The binder covers a patch of a bacterial VapC family toxin, from a type II toxin-antitoxin system, where helices meet short loops and the ends of strands. The surface mixes leucines, a valine and a proline with charged side chains and exposed backbone.

Target sequence: MNVLLDTHVLLWTLADSRKLSPAAVRVYQNPGNVIYVSAASFWEIGIKISLGKLSLHTANWTGELGKELELNGIRWLPIELAHCALVATLPFHHRDPFDRLLVAQALHEGMALMTADAALAAYEIKVVW

The starting design is a helical minibinder of 72 residues: SREELEAEAAELAARGGESAQRLYRIARYSGTSERLLRAAVRSLRRIEEASPEEAARIVEEYWRLVEEEERQ

Co-folded model of the target and the binder:
Amino acid sequence: MNVLLDTHVLLWTLADSRKLSPAAVRVYQNPGNVIYVSAASFWEIGIKISLGKLSLHTANWTGELGKELELNGIRWLPIELAHCALVATLPFHHRDPFDRLLVAQALHEGMALMTADAALAAYEIKVVW
Amino acid sequence: SREELEAEAAELAARGGESAQRLYRIARYSGTSERLLRAAVRSLRRIEEASPEEAARIVEEYWRLVEEEERQ
Repeated sequence: MNVLLDTHVLLWTLADSRKLSPAAVRVYQNPGNVIYVSAASFWEIGIKISLGKLSLHTANWTGELGKELELNGIRWLPIELAHCALVATLPFHHRDPFDRLLVAQALHEGMALMTADAALAAYEIKVVW
Repeated sequence: SREELEAEAAELAARGGESAQRLYRIARYSGTSERLLRAAVRSLRRIEEASPEEAARIVEEYWRLVEEEERQ
């Protein structure tokens, strides 16, 4: 199963994986599953740091997170034109633009989305938590 | 020590391929027992000398050990 992490889940998996639900941990660990993180999540992190809404305890947070992705075999999902096109047609079950892009990516790529936000289940995606 | 085991596993995963990274992902879970972390380091060392097919089997074997311990 191909699984896309939302931004909070990404940070929890790398900082303190005990914050994941037991079911999410099992899906994350299972070697039959392929784990992805979106470029949109790194952009969201950068935006939130710049606004003072998130603090990572290092100036080299991109380098440190990038190394952790590599060590854990987490794959990079870039933003493609098709993802942007899909987000434009999404119903407004949810208004957060970062979440909407992640949902569009998950739909287009046929991925499950790992998120604690049950509201995203209103979209026709597989939600893992 | 646990910290030494974690550091060794990370070093092995950094120079390993996809199988090493998948095994490291399993073992990195903060609830992983020290016994399973030691088994992870031994498995990662075996992966360094294994063919891709053998490495994939080593990952599956390690995953079954984790599943068995969690069922206790």

Nothing here is measured experimentally: structures and binding effects alike are computational predictions. Each design is compared with the baseline, the best sequence so far. Binder helix 2 makes most of the initial contacts, with helix 4 alongside.

The first change is R35->E, which reverses a charge in binder helix 3, where the arginine has no lasting contact with the target. The predicted binding verdict is steady. The glutamate makes no contact either, which probably explains the indifference, and the baseline stands.

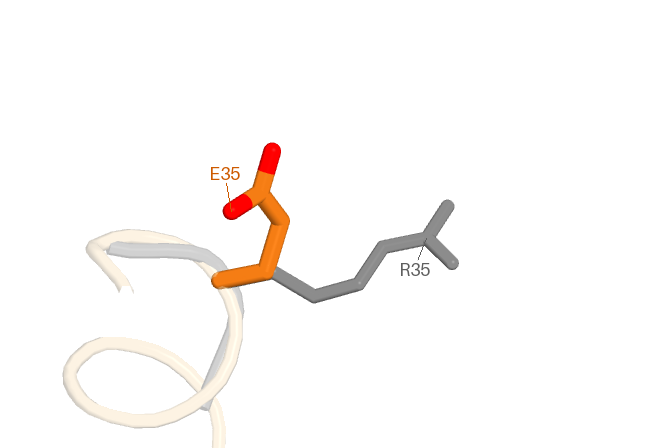
R35->E, with the old side chain gray and the new one orange; target residues, blue in these close-ups, are too distant to appear. In every panel, a dashed line is a polar contact in that particular model; the text follows the consensus of the predictions, so the two can differ.

Next comes R25->T in binder helix 2. The arginine hydrogen-bonds to the backbone of target Y28, N30, N33 and N72, and lies against Y28, I35 and N72. Should this change be made, recognition of the target is predicted to deteriorate sharply. The binder can no longer be placed reliably. Threonine is probably too short to reach the backbone oxygens that arginine ties together, and R25 stays.

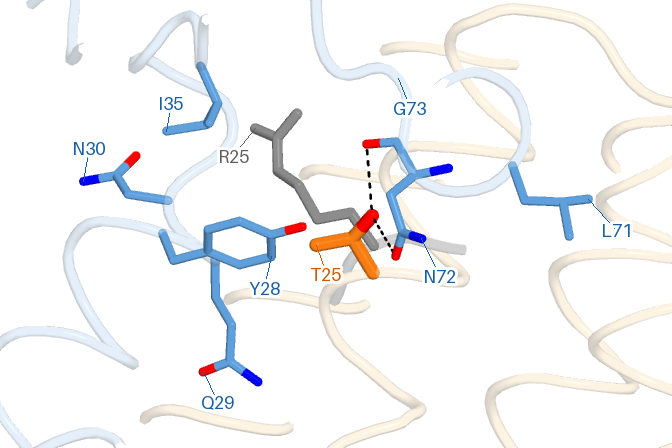
R25->T beside target Y28, N30, I35 and N72.

R25->M replaces the same backbone-bonding arginine with a long, nonpolar side chain. Relative to the baseline, it greatly weakens the predicted association, again leaving the binding position uncertain. Methionine has much of arginine's reach but cannot donate side-chain hydrogen bonds. Together with the threonine result, this suggests that the site needs both length and a tip rich in donors.

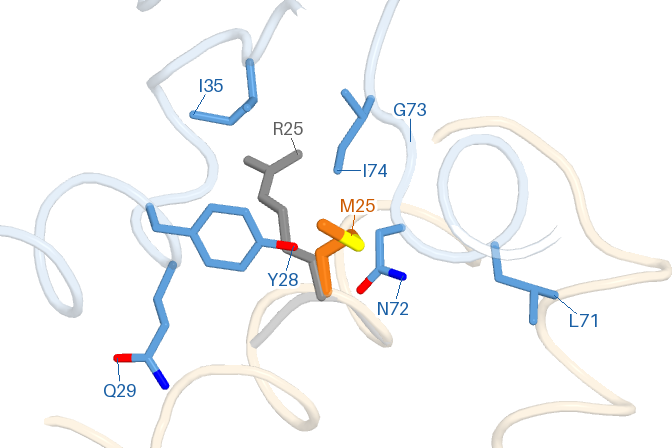
R25->M overlaid on the baseline complex, beside target Y28, I35 and N72.

One design combines A14->R, S43->A and W63->R. In the binder, A14 of helix 1 grazes target L71, S43 of helix 3 has no regular partner, and W63 of helix 4 rests on target R26, Q29, N30 and P31. When these changes are introduced, predicted binding is severely weakened, and no dependable complex emerges. Losing the broad tryptophan ring may contribute, but the effects cannot be separated. None is kept.

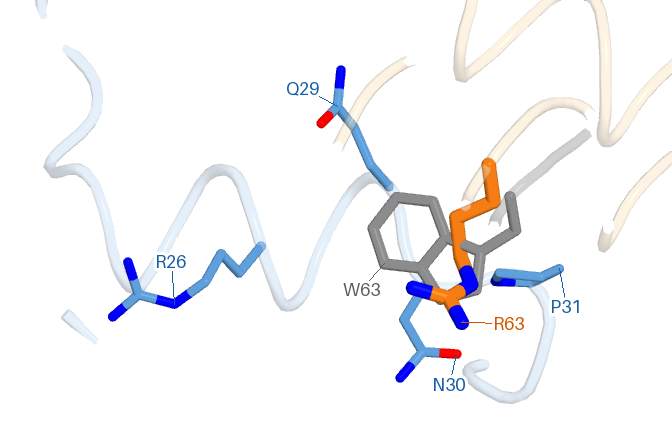
W63->R beside target R26, Q29, N30 and P31.

Y29->E, V59->E and E67->D also arrive together. Binder Y29, in helix 2, touches target S17 and V25; in helix 4, V59 meets target P31 and E67 has no consistent contact. The predicted verdict is much worse, with no trustworthy placement of the binder. Putting carboxylates against a valine and a proline could be costly, since charged groups give up water reluctantly, but no single change can be blamed. The baseline holds.

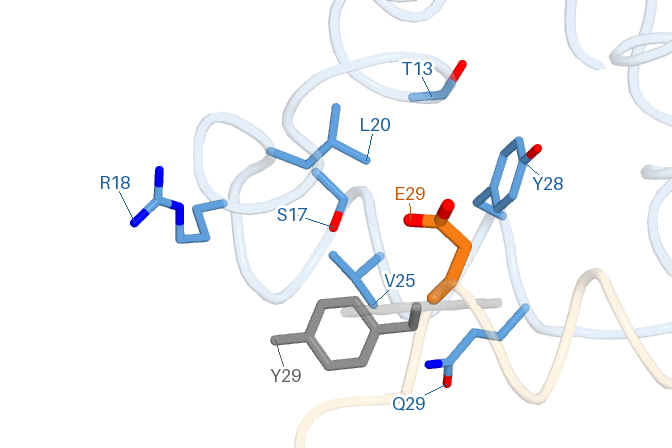
Y29->E beside target T13, S17, V25 and Y28.

R22->K alters a helix 2 arginine that hydrogen-bonds to the backbone of target P31 and sits near the like charge of target R75. With this change, recognition is predicted to improve. Lysine keeps the hydrogen bond, settles against P31 and no longer comes close to R75. It likely preserves the useful interaction while easing repulsion. K22 enters the baseline.

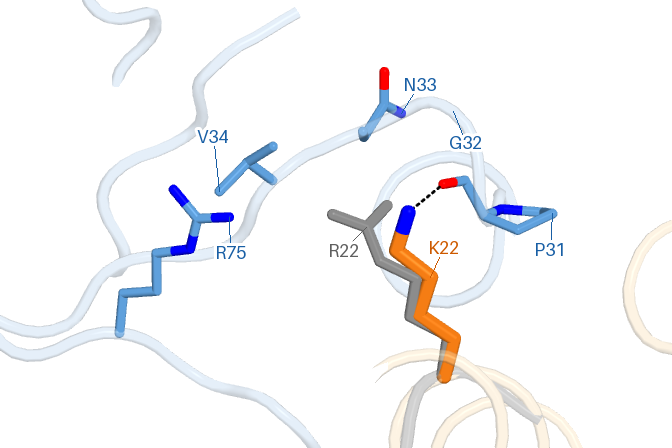
R22->K beside target P31, N33 and R75.

The next design carries R2->E, Y29->I and W63->R. Binder R2, in helix 1, is off the interface, Y29 meets target S17 and V25, and W63 now covers target Q29, N30 and P31. Relative to the baseline, the predicted association is essentially unaltered. E2 touches nothing, I29 spreads across target T13, S17, V25, Y28 and Q29, and R63 retains only P31. Binder S30 trades its hydrogen bonds with target S17 for one with Q29, and binder I26 leaves P31. Gains and losses may cancel, and the set is not adopted.

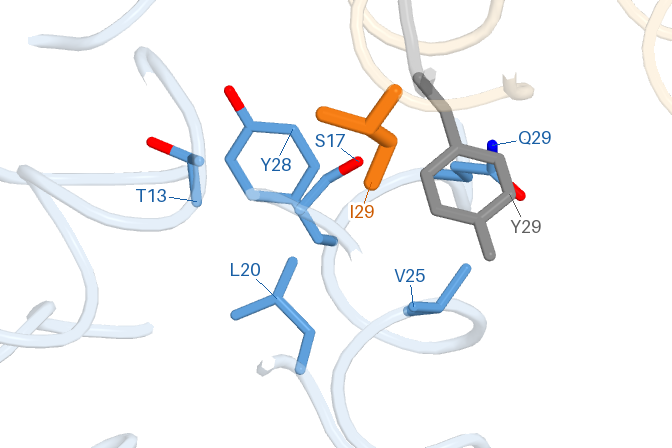
Y29->I beside target T13, S17, V25, Y28 and Q29.

Y24->L replaces a helix 2 ring that lies against target L71 and N72. When it is introduced, predicted binding is greatly weakened. Leucine keeps L71 but loses N72. Binder R25 also loses its bond to the target N30 backbone, and binder R28 lets go of target L14. The ring probably helps seat the whole helix in a way that a smaller hydrophobic group cannot, so Y24 stays.

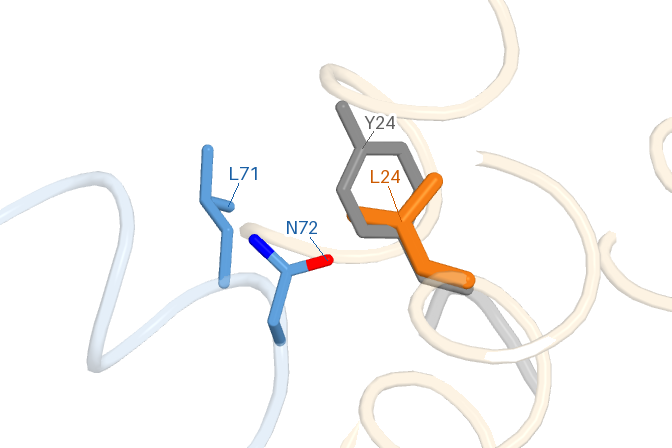
Y24->L beside target L71 and N72.

A14->E lengthens the helix 1 alanine that just brushes target L71. The predicted verdict is steady. Glutamate leans on L71 and forms a salt bridge with target K67, yet earns no place in the baseline. An exposed ion pair at the rim may only just repay the cost of shedding water and immobilizing flexible side chains.

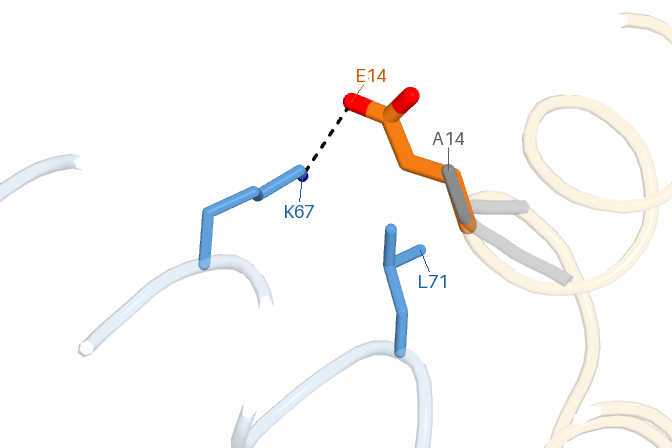
A14->E beside target K67 and L71.

G31->A adds a methyl group in binder helix 2, where the glycine makes no persistent target contact. Should it be added, recognition is expected to deteriorate. Alanine makes no contact either, but its neighbors shift. Binder Y29 leaves target S17 to touch T13 and bond to the backbone of W12 and T13, while binder S30 loses its hydrogen bonds to S17. Glycine may permit a local shape that alanine disturbs, and it is retained.

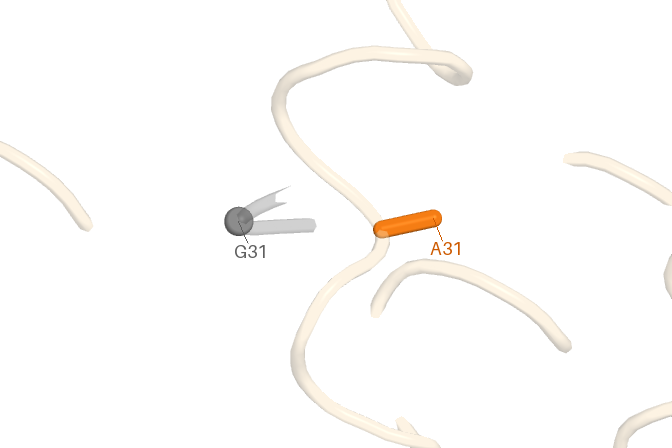
G31->A in superimposed binders, with no target residue near enough to draw.

Y29->I and W63->R return, this time with T32->K. Binder Y29 touches target S17 and V25, W63 covers target Q29, N30 and P31, and T32, in helix 2, has no stable partner. Relative to the baseline, the combination strengthens the predicted association. As before, I29 contacts target T13, S17, V25, Y28 and Q29, R63 keeps only P31, and the binder's I26 and S30 release P31 and S17, respectively. The earlier, neutral combination had R2->E in place of T32->K, which hints that lysine helps. However, K32 does not engage the target, so the contacts leave the gain unexplained. All three changes join the baseline.

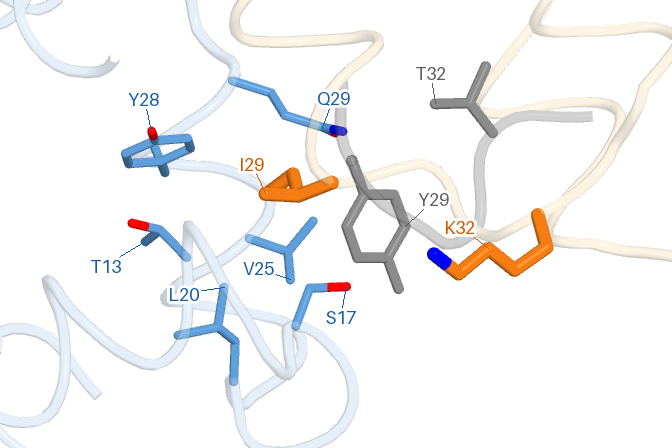
Y29->I and T32->K, with target T13, S17, V25, Y28 and Q29.

Q21->W affects a helix 2 glutamine that hydrogen-bonds to the backbone of target E70 and fits against L71 and G73. When tryptophan is introduced, predicted binding is drastically weakened, and the model finds no convincing arrangement. The rigid ring is probably too bulky for this close approach to the backbone and poorly placed to reproduce the hydrogen bond. Q21 remains.

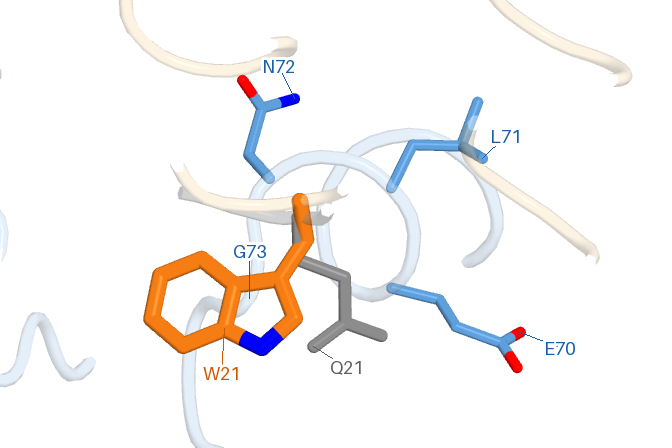
Q21->W beside target E70, L71, N72 and G73.

R2->E is now tried alone, at a helix 1 position with no target partner. The predicted verdict is steady. Glutamate also stays clear of the target, suggesting that the charge here matters little. The baseline keeps R2.

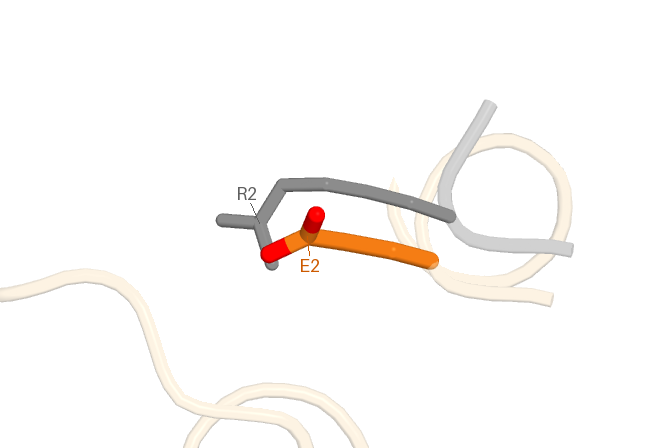
R2->E, with no target residue close enough to show.

Y24->D, R28->Y and S30->A all fall in binder helix 2. Y24 rests on target L71 and N72, and S30 hydrogen-bonds to target Q29. R28 lies against target L14, bonds to its backbone and forms a salt bridge with target E68. Should all three be changed, recognition is predicted to deteriorate steeply. No reliable complex is obtained, and the design is dropped. Given the leucine result, losing Y24 could be enough, so the separate importance of R28 and S30 remains unknown.

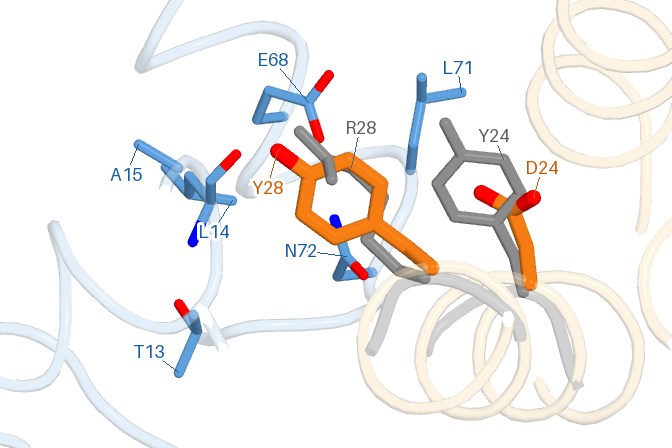
R28->Y and Y24->D overlaid on the baseline complex, beside target L14, E68, L71 and N72.

R63->E reverses the charge of the helix 4 arginine that touches target P31. Relative to the baseline, it weakens the predicted association and is not kept. Glutamate still meets P31, but binder I26 loses its backbone hydrogen bond to target Q29, and binder I29 exchanges Q29 for target L20. The shorter, acidic side chain may support the fit around Q29 less well.

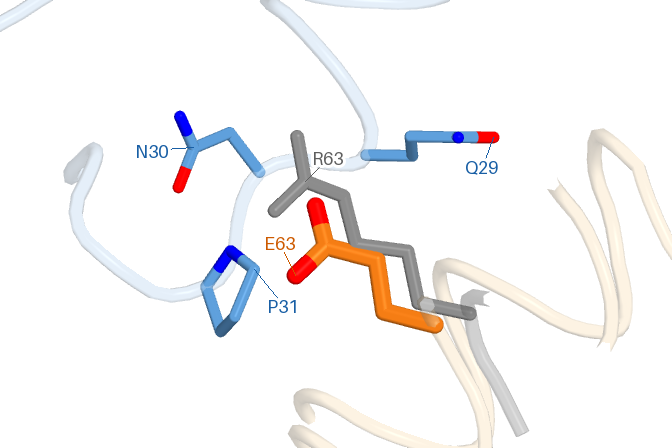
R63->E beside target Q29, N30 and P31.

R63->W puts the starting residue back in place of that arginine, whose only partner is target P31. When it is introduced, predicted binding is improved. Tryptophan again covers target Q29, N30 and P31, although binder R25 loses its bond to the N30 backbone and binder I29 loses target T13. A broad aromatic face likely suits this proline and its neighbors better than either charged side chain. W63 joins I29 and K32 in the baseline.

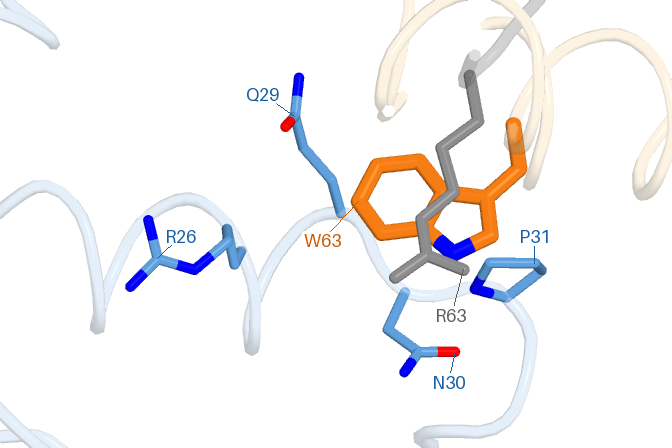
R63->W beside target R26, Q29, N30 and P31.

K22->V shortens the binder lysine that both touches target P31 and hydrogen-bonds to its backbone. The predicted verdict is worse. Valine still touches the proline, and binder I29 regains target T13, but the hydrogen bond is gone. Arginine and lysine both supply that bond, so nonpolar contact alone seems insufficient. K22 stays.

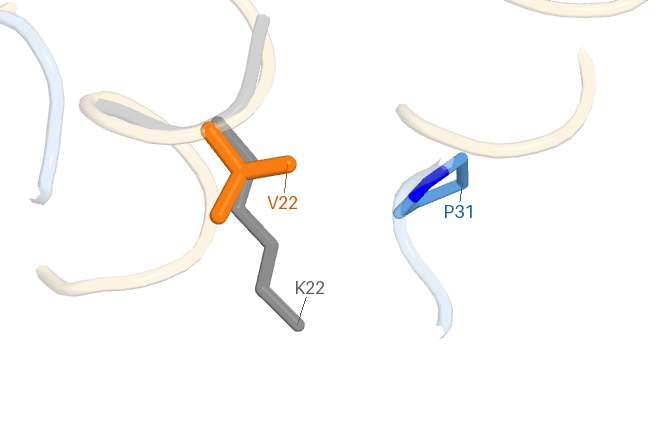
K22->V beside target P31.

Another design combines A13->T, K22->E and E60->L. Binder A13, in helix 1, skims target L71, K22 touches and bonds to target P31, and E60, in helix 4, only grazes P31. With these changes, recognition is expected to deteriorate greatly. T13 of the binder makes fuller contact with L71, but E22 and L60 scarcely reach P31, and binder W63 loses target Q29. Glutamate's inability to donate the hydrogen bond is a plausible cause, though it is not isolated. The baseline is unchanged.

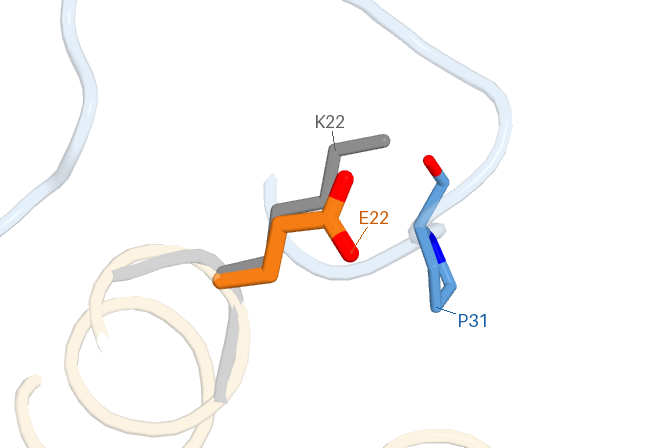
K22->E beside target P31.

K22->I, R25->S and W63->R come as a set. Binder K22 bonds to the target P31 backbone, R25 bonds to the backbone of target Y28, N33 and N72, and W63 covers target Q29, N30 and P31. Relative to the baseline, the predicted association is far weaker, and the binder's placement becomes unreliable. Single changes have favored the existing residue at each position, so all three losses may contribute. The set is discarded.

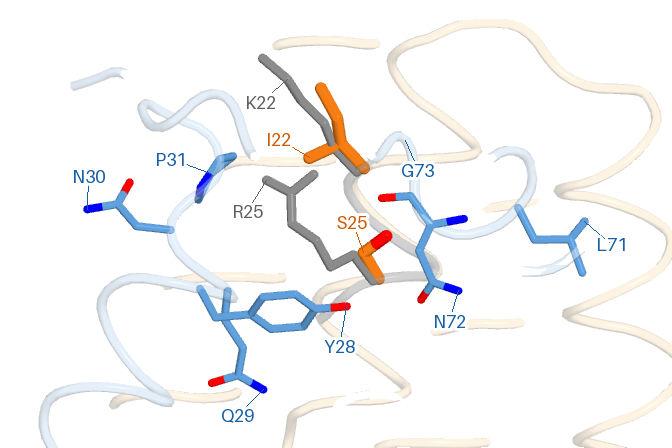
R25->S and K22->I overlaid on the baseline complex, beside target Y28, N30, P31 and N72.

The best design overall is therefore the baseline with W63 restored, differing from the start by R22->K, Y29->I and T32->K. It is predicted to bind far better than the starting design, and its interface is modelled with confidence.

Final sequence: SREELEAEAAELAARGGESAQKLYRIARISGKSERLLRAAVRSLRRIEEASPEEAARIVEEYWRLVEEEERQ

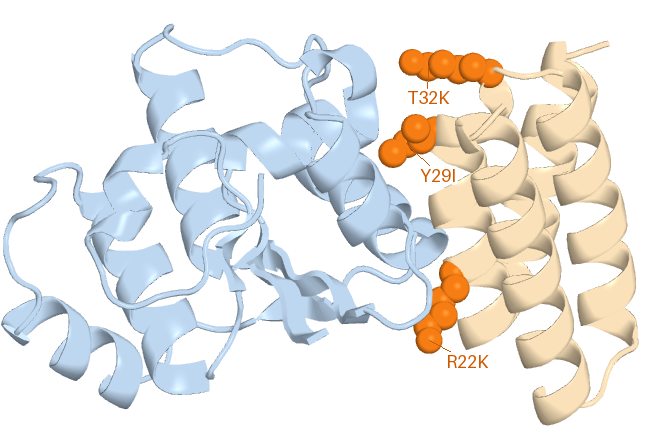
The final complex, with the target pale blue, the binder pale orange and side chains that differ from the start as orange spheres.

For this target, the predictions favor a helix that presents hydrogen-bond donors to exposed backbone: arginine at binder position 25 for target Y28, N33 and N72, glutamine at 21 for E70, and lysine at 22 for P31. They favor aromatic rings on either side, with tyrosine at binder 24 against target L71 and N72, and tryptophan at 63 over Q29, N30 and P31.

The favored design also has isoleucine at binder 29 against target S17, V25, Y28 and Q29, and lysine at 32, though neither is tested alone. Binder R28 pairs with target E68, I26 and S30 hold target Q29, and V59 meets P31, but their individual worth is unresolved.

The predictions argue against removing the donors at binder 22 or 25, adding a bulky ring at 21, shrinking the ring at 24, placing a charge at 63, or replacing glycine 31 with alanine. Reversing charges away from the interface or adding a salt bridge at its rim brings no predicted gain.